The starting design was a 124-residue nanobody (VHH) modelled against large ribosomal subunit protein uL18 from *Polynucleobacter asymbioticus*. All structures and outcomes described here were computed, and none was measured experimentally.

Target sequence: MNKDESRQRRARQTRIRIAEAQANRLTVIRSNTHISAQVYSPCGTKVVAAASTMEKDLRQAIKNGGNAQAAAQIGKLVAERAVKAGVVDVAFDRSGHRYHGRIKALAEAAREAGLKF

Starting nanobody sequence: EVQLLESGGGEVQPGGSLRLSCAASGFTFSSYNMSWYRQAPGKQREWVSYIRSSGKTFYAESVKGRFTISRDNAKNTLYLQMSSLRAEDTAVYYCAKDPPEGDIAWGLVYPDVWGQGTLVTVKP

Structure prediction before any mutation:
Amino acid sequence: MNKDESRQRRARQTRIRIAEAQANRLTVIRSNTHISAQVYSPCGTKVVAAASTMEKDLRQAIKNGGNAQAAAQIGKLVAERAVKAGVVDVAFDRSGHRYHGRIKALAEAAREAGLKF
Amino acid sequence: EVQLLESGGGEVQPGGSLRLSCAASGFTFSSYNMSWYRQAPGKQREWVSYIRSSGKTFYAESVKGRFTISRDNAKNTLYLQMSSLRAEDTAVYYCAKDPPEGDIAWGLVYPDVWGQGTLVTVKP
Repeated sequence: MNKDESRQRRARQTRIRIAEAQANRLTVIRSNTHISAQVYSPCGTKVVAAASTMEKDLRQAIKNGGNAQAAAQIGKLVAERAVKAGVVDVAFDRSGHRYHGRIKALAEAAREAGLKF
Repeated sequence: EVQLLESGGGEVQPGGSLRLSCAASGFTFSSYNMSWYRQAPGKQREWVSYIRSSGKTFYAESVKGRFTISRDNAKNTLYLQMSSLRAEDTAVYYCAKDPPEGDIAWGLVYPDVWGQGTLVTVKP
């Protein structure tokens, strides 16, 4: 790698880290029986969108909040709410979660419903 | 070299229509998600619409029902059909290309290539 290619690679990595720090963030909170997702503003003080299996309207429709199907429904809903609020670019914060099961189902549904991550 | 070239901007009366085009070159157009953004004078660039390689479309609430995004993969061209134009739609419109999608949900996807923009002016 020559000096110009190395400089360009370092500059790109720096731009990515700055963009992630300034991005809206998709976060997930889960338990054995429930799952919730939120999209936060970059500073973390404003909730742009949220969805949870604990919402009254969803408790009747989602009997088991602990499975992949429920996670996909939450992923779709939080994404629809975020897109309606004008947010499509998010950094997915899956710190501490493996990318499979409920987390994968939520993320894939959120992408399908319009979020970009 | 990846290039995006917008055209079709101009002046219109309120309620009028315009079609924007974005000619793409230097990459396999059909494989990438494509977007329109706009920037009004003195304001931040904002997302308008995007279309997946699959053809699925998404719109900002402010333009839903008035704008239609489409793509012609045979011509490597992205389109934005704008109708019922309002003064608030006055902006420079940018075509943008997303980077390749990853196979996992890690990191951030922002457009990696932008066109130079085309100006749309809706007269008061």

Residues are numbered sequentially along each chain, without an antibody numbering scheme. The nanobody sat mainly against the target's C-terminal residues and the loop containing Val88 and Asp89. Its CDR2 residues Tyr50, Arg52, Lys56 and Phe58 covered target Arg111 to Gly114, where a helix ends. Target Lys116 was held by Ser35 of CDR1, Tyr50 and Asp98 of CDR3. From the framework, Tyr37 hydrogen-bonded to target Asp89, and Trp47 rested against Val83 and Val88. Other CDR3 side chains reached target Ala19, Ala91, Tyr99 and Phe117. This design was the first baseline, meaning the best design so far, from which each variant was made and against which it was judged.

## Design 1: Ile109

With isoleucine in place of Val109, the nanobody was predicted to bind worse. This CDR3 valine had lain against target Lys116 and Phe117, whereas the variant could not be placed reliably. Isoleucine is only one carbon larger, so space may have been tight.

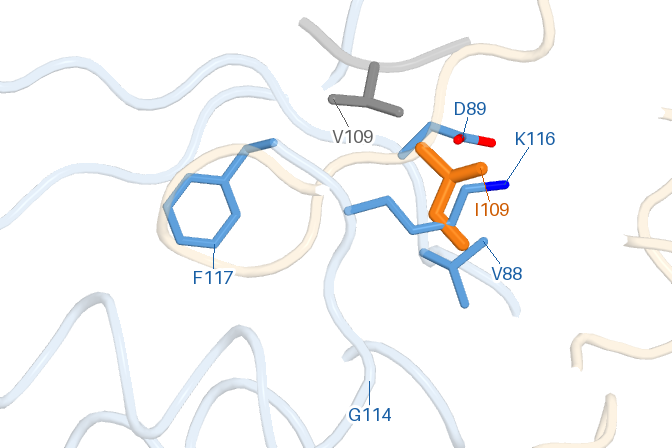
Isoleucine (orange) in place of Val109 (gray), laid onto the baseline pose, with target residues including Lys116 and Phe117 in blue. In every panel, a dashed line is a polar contact in that particular model; the text follows the consensus of the predictions, so the two can differ.

## Design 2: Tyr109

Tyrosine in place of Val109 also underperformed in silico. No dependable pose showed whether the ring could take over valine's contacts with target Lys116 and Phe117. Both replacements were larger than valine, which was consistent with limited room.

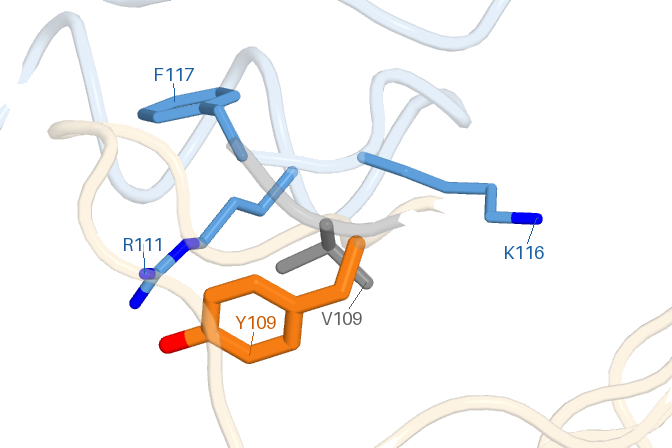
Tyrosine in place of Val109, laid onto the baseline pose near target Arg111, Lys116 and Phe117.

## Design 3: Gly50

Predicted affinity fell with glycine in place of Tyr50. The CDR2 tyrosine had contacted target Val88, Gly114 and Lys116 and hydrogen-bonded to the Gly114 backbone. The variant's pose was uncertain, but removing the whole side chain probably left this surface uncovered.

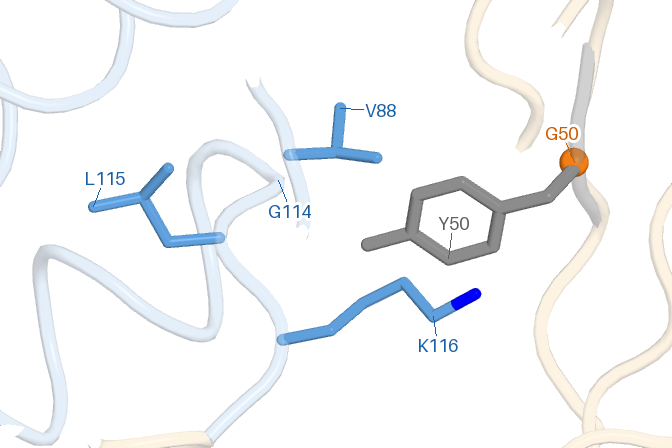
Glycine in place of Tyr50, laid onto the baseline pose near target Val88, Gly114 and Lys116.

## Design 4: Trp58

Tryptophan in place of Phe58 was predicted to impair binding. This CDR2 phenylalanine had rested on target Ala113 and Gly114, small residues that let a flat ring approach the backbone. The larger indole may have fitted poorly, although no reliable pose confirmed this.

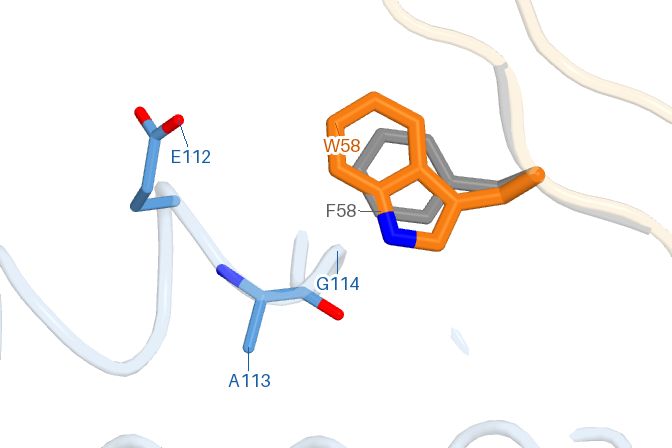
Tryptophan in place of Phe58, laid onto the baseline pose near target Glu112, Ala113 and Gly114.

## Design 5: Ser98

With serine in place of Asp98, predicted binding was weaker. The CDR3 aspartate had formed a salt bridge with target Lys116. Serine is shorter and uncharged, so it could not preserve that pairing, and the variant's position on the target was unresolved.

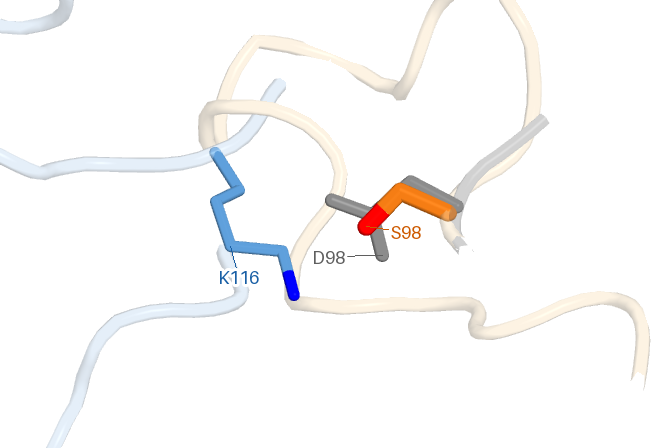
Serine in place of Asp98, laid onto the baseline pose near target Lys116.

## Design 6: Ser58

Serine in place of Phe58 underperformed in silico. The complex could not be modelled with confidence, but a small polar side chain would be expected to leave bare much of the surface that the ring had covered on target Ala113 and Gly114.

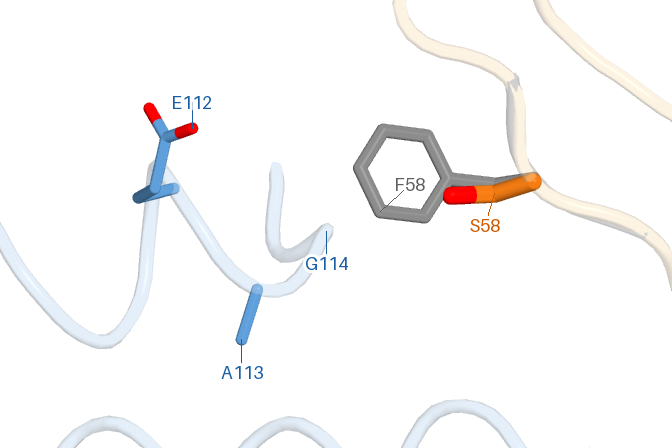
Serine in place of Phe58, laid onto the baseline pose near target Glu112, Ala113 and Gly114.

## Design 7: Glu106

Glutamate in place of Trp106 lowered predicted affinity. The tryptophan had made no consistent contact with the target and the variant had no trustworthy pose, so contacts did not explain the result. The ring may have helped to shape CDR3, or the added charge may have been unfavorable.

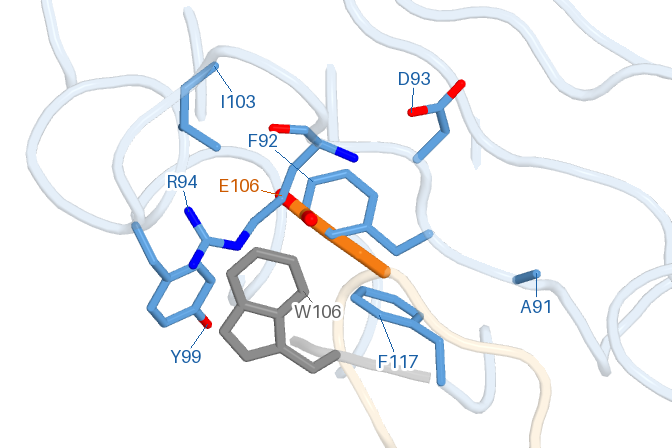
Glutamate in place of Trp106, laid onto the baseline pose with target Phe92, Asp93, Arg94 and Tyr99.

## Design 8: Leu52

The design with leucine in place of Arg52 was predicted to bind worse. This CDR2 arginine had lain against target Glu112, formed a salt bridge with it and hydrogen-bonded to the backbone of target Arg111. A leucine side chain can make neither polar interaction, a likely cause, though the new pose was uncertain.

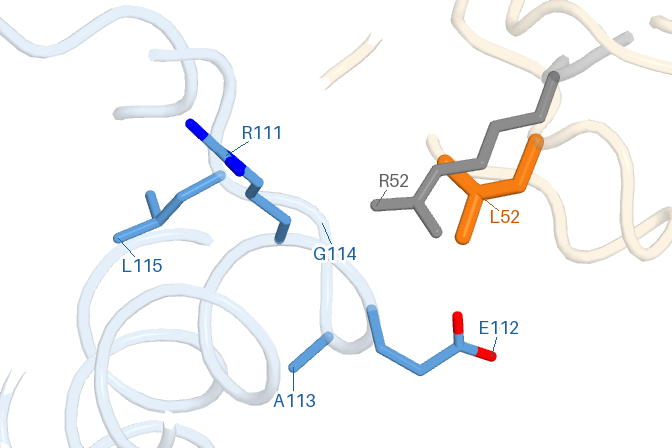
Leucine in place of Arg52, with target Arg111 through Leu115.

## Design 9: Asn52

Asparagine in place of Arg52 likewise weakened predicted binding. Asparagine can donate hydrogen bonds, but it has no charge to offer target Glu112 and may have been too short to reach the Arg111 backbone. No reliable pose emerged, and polarity alone appeared insufficient.

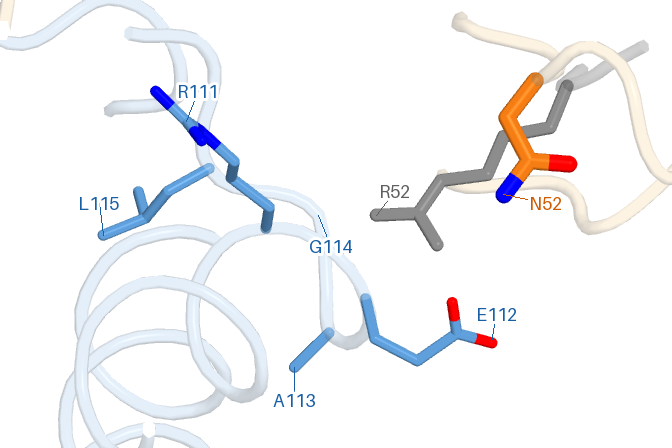
Asparagine in place of Arg52, with target Arg111 through Leu115.

## Design 10: Glu52

With glutamate in place of Arg52, predicted affinity fell. The variant could not be positioned confidently, but in the old pose it would have set a negative charge near target Glu112. All three replacements thus pointed to a preference for a long, positive side chain.

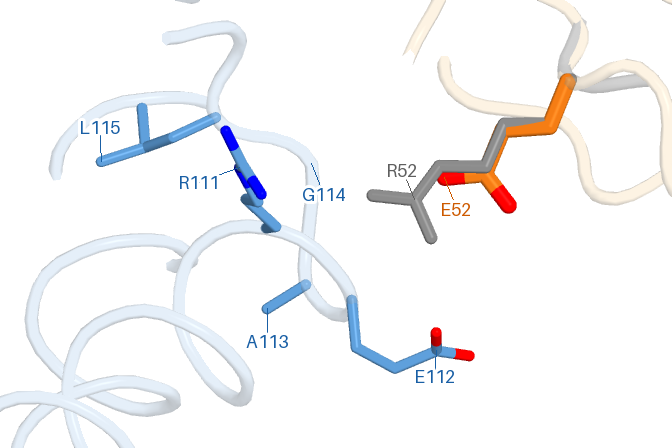
Glutamate in place of Arg52, laid onto the baseline pose near target Arg111 and Glu112.

## Design 11: Pro58

Proline in place of Phe58 was predicted to impair binding. It removed the aromatic face from target Ala113 and Gly114 and may also have strained the nanobody backbone; the resulting arrangement was unclear. Together with tryptophan and serine, it suggested that a phenyl ring suited this patch in both size and shape.

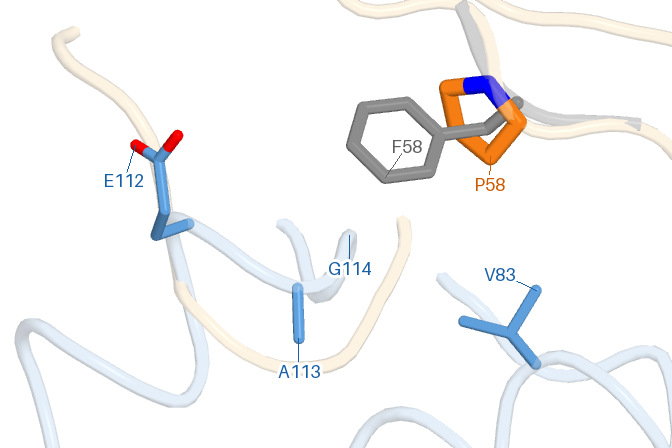
Proline in place of Phe58, laid onto the baseline pose near target Val83, Ala113 and Gly114.

## Design 12: Arg108

With arginine in place of Leu108, the nanobody was predicted to bind far better. The CDR3 leucine had made a nonpolar contact with target Ala91. The arginine instead lay near target Arg111, a like charge, and nanobody Lys56 lost its salt bridge to target Glu112.

Both differences would ordinarily be unfavorable, so the contacts did not explain the gain. A charged residue may have favored a different arrangement of CDR3. Arg108 was carried forward, and this design replaced the starting one as the baseline.

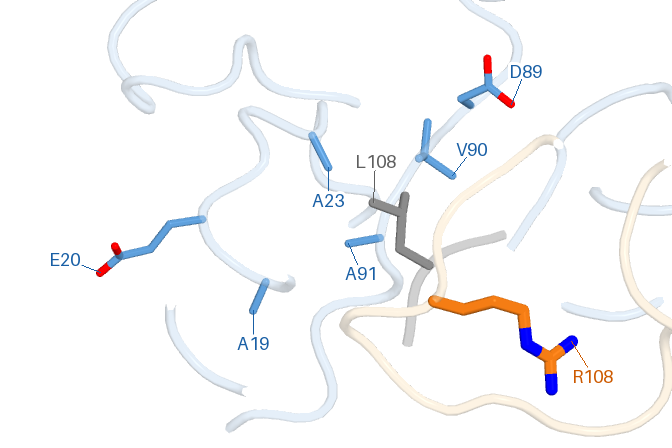
Arginine in place of Leu108, with target Ala19, Glu20, Ala23, Asp89, Val90 and Ala91.

## Design 13: Ser103

Serine in place of Asp103 left predicted binding about the same. The CDR3 aspartate had only grazed target Arg111, while serine settled against target Tyr99. The negative charge therefore seemed dispensable, or its loss was offset by the new contact. The baseline kept Asp103.

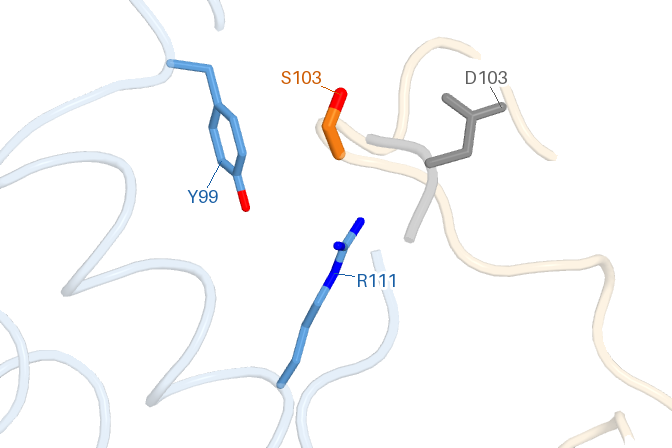
Serine in place of Asp103, with target Tyr99 and Arg111.

## Design 14: Asp110

Aspartate in place of Tyr110 underperformed the baseline in silico. This CDR3 tyrosine had touched target Ala19 in the starting design, but in the Arg108 baseline it lay against target Lys116 and Phe117 and hydrogen-bonded to the Phe117 backbone. With aspartate, the nanobody adopted a different pose, in which the new residue only brushed target Arg12. Either the lost ring or the added charge could have been responsible.

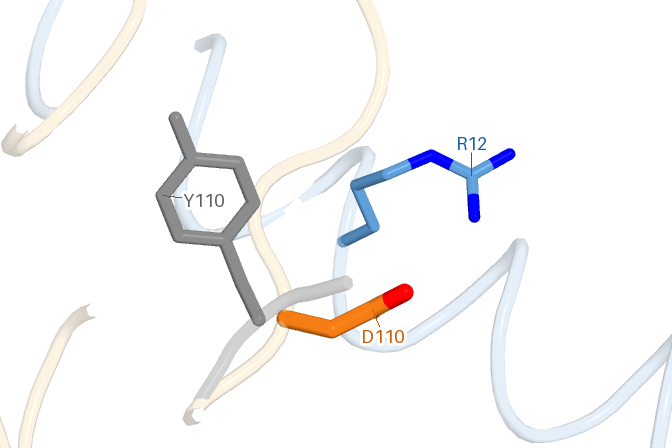
Aspartate in place of Tyr110 near target Arg12, with the old nanobody laid onto the new pose.

## Design 15: Ser98 with Arg108

Serine in place of Asp98, now made in the Arg108 baseline, caused predicted affinity to fall sharply. The aspartate had both pressed against target Lys116 and formed a salt bridge with it, and without it no dependable pose was found. A loss in both backgrounds suggested that this charge pair helped to anchor the interface.

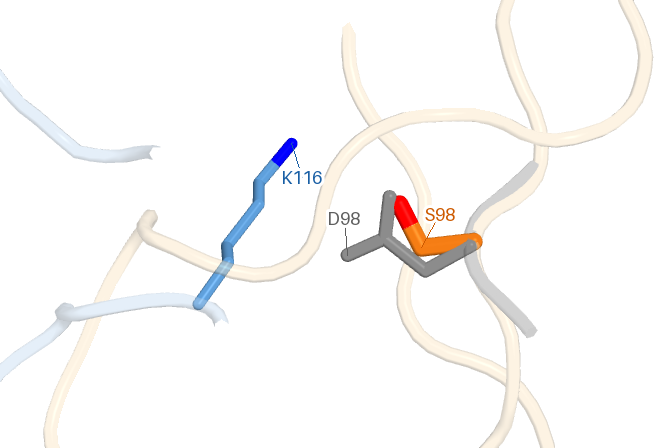
Serine in place of Asp98, laid onto the Arg108 baseline pose near target Lys116.

## Design 16: Gln50

Predicted binding was far weaker with glutamine in place of Tyr50. In this baseline, the tyrosine had rested against target Gly114 and Lys116 without its earlier hydrogen bond. The variant's placement was uncertain, but glutamine, like glycine, lacks a broad aromatic face, which was probably tyrosine's main contribution.

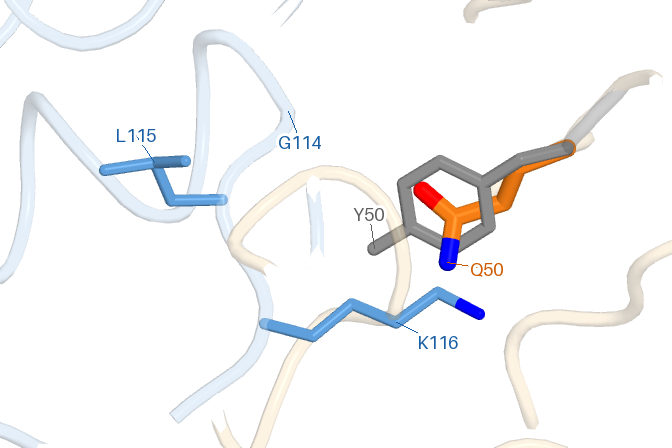
Glutamine in place of Tyr50, laid onto the baseline pose near target Gly114, Leu115 and Lys116.

## Design 17: Leu52 with Arg108

Leucine in place of Arg52 was predicted to impair binding severely in the Arg108 baseline. The change again removed the salt bridge to target Glu112 and the hydrogen bond to the Arg111 backbone, leaving no well-defined pose. With nanobody Lys56 no longer forming its own salt bridge to Glu112, the baseline may have depended more heavily on Arg52.

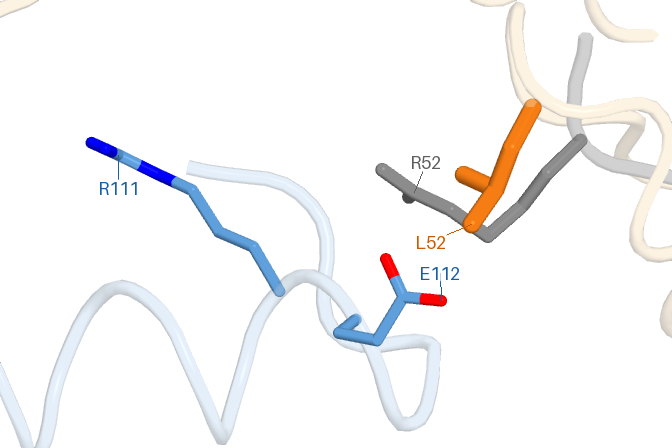
Leucine in place of Arg52, with target Arg111 and Glu112.

## Design 18: Gly110

With glycine in place of Tyr110, predicted affinity rose sharply. The tyrosine's contacts with target Lys116 and Phe117 were lost, and glycine made only a glancing contact with target Asp89. The gains appeared nearby in CDR3: the Gly107 backbone hydrogen-bonded to target Glu20, and Val109 came to rest against target Ala23 and Ala91.

Glycine takes little space and permits backbone angles that other residues disfavor, so it may have let the loop settle closer to the target. Aspartate had also removed the ring, yet lowered predicted affinity, suggesting that flexibility, minimal size or the absence of charge mattered. Gly110 was retained.

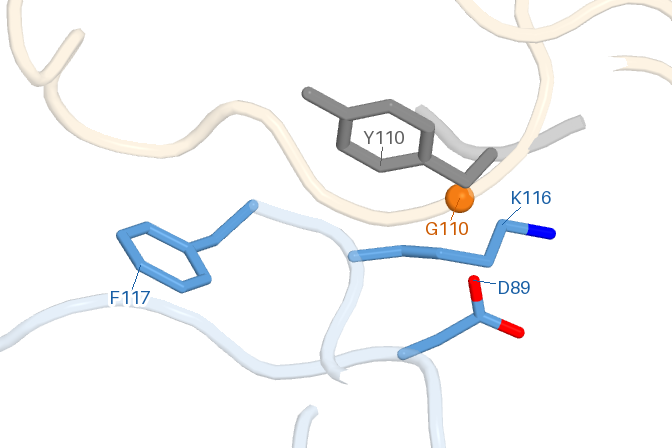
Glycine in place of Tyr110, with target Asp89, Lys116 and Phe117.

## The final design

The best design combined arginine in place of Leu108 with glycine in place of Tyr110, and was predicted to bind far better than the starting nanobody.

Final nanobody sequence: EVQLLESGGGEVQPGGSLRLSCAASGFTFSSYNMSWYRQAPGKQREWVSYIRSSGKTFYAESVKGRFTISRDNAKNTLYLQMSSLRAEDTAVYYCAKDPPEGDIAWGRVGPDVWGQGTLVTVKP

Its interface was modelled with confidence. CDR2 still covered the end of the target helix, with the salt bridge from Lys56 to target Glu112 present again. CDR3 spread across a broad surface: Glu101 and the Gly102 backbone met target Arg111, Ile104 lay among target Phe92, Tyr99 and Phe117, and Trp106 rested against target Arg94. Val109 contacted target Ala23 and Asp89 through Ala91.

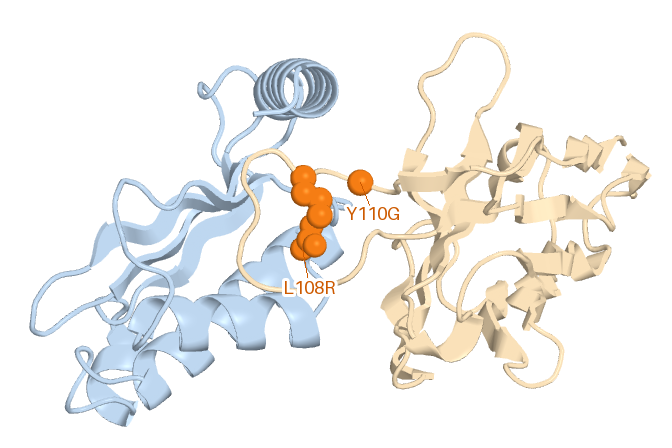
The whole final complex, with the target pale blue, the nanobody pale orange and the changes at Arg108 and Gly110 as orange spheres.

## What the target favors in a binder

The predictions favored a binder that surrounded target Lys116, with an acidic side chain at 98, an aromatic ring at 50, and hydrogen bonds from Ser35 and Tyr37. At the helix end, they favored a long, positive side chain at 52 for target Glu112 and the Arg111 backbone, and a phenyl ring at 58 over target Ala113 and Gly114. Nanobody Trp47 and Ile104 supplied nonpolar contacts, although they, like Ser35 and Tyr37, were never varied.

In CDR3, the predictions favored arginine at 108 and, alongside it, glycine at 110, possibly for their effect on the loop's arrangement, while position 103 accepted aspartate or serine. They disfavored aspartate at 110 and, in the starting background, larger residues at 109 and glutamate at 106. The changes they most consistently argued against were removing the charge at 52 or 98 and replacing the ring at 50 or 58.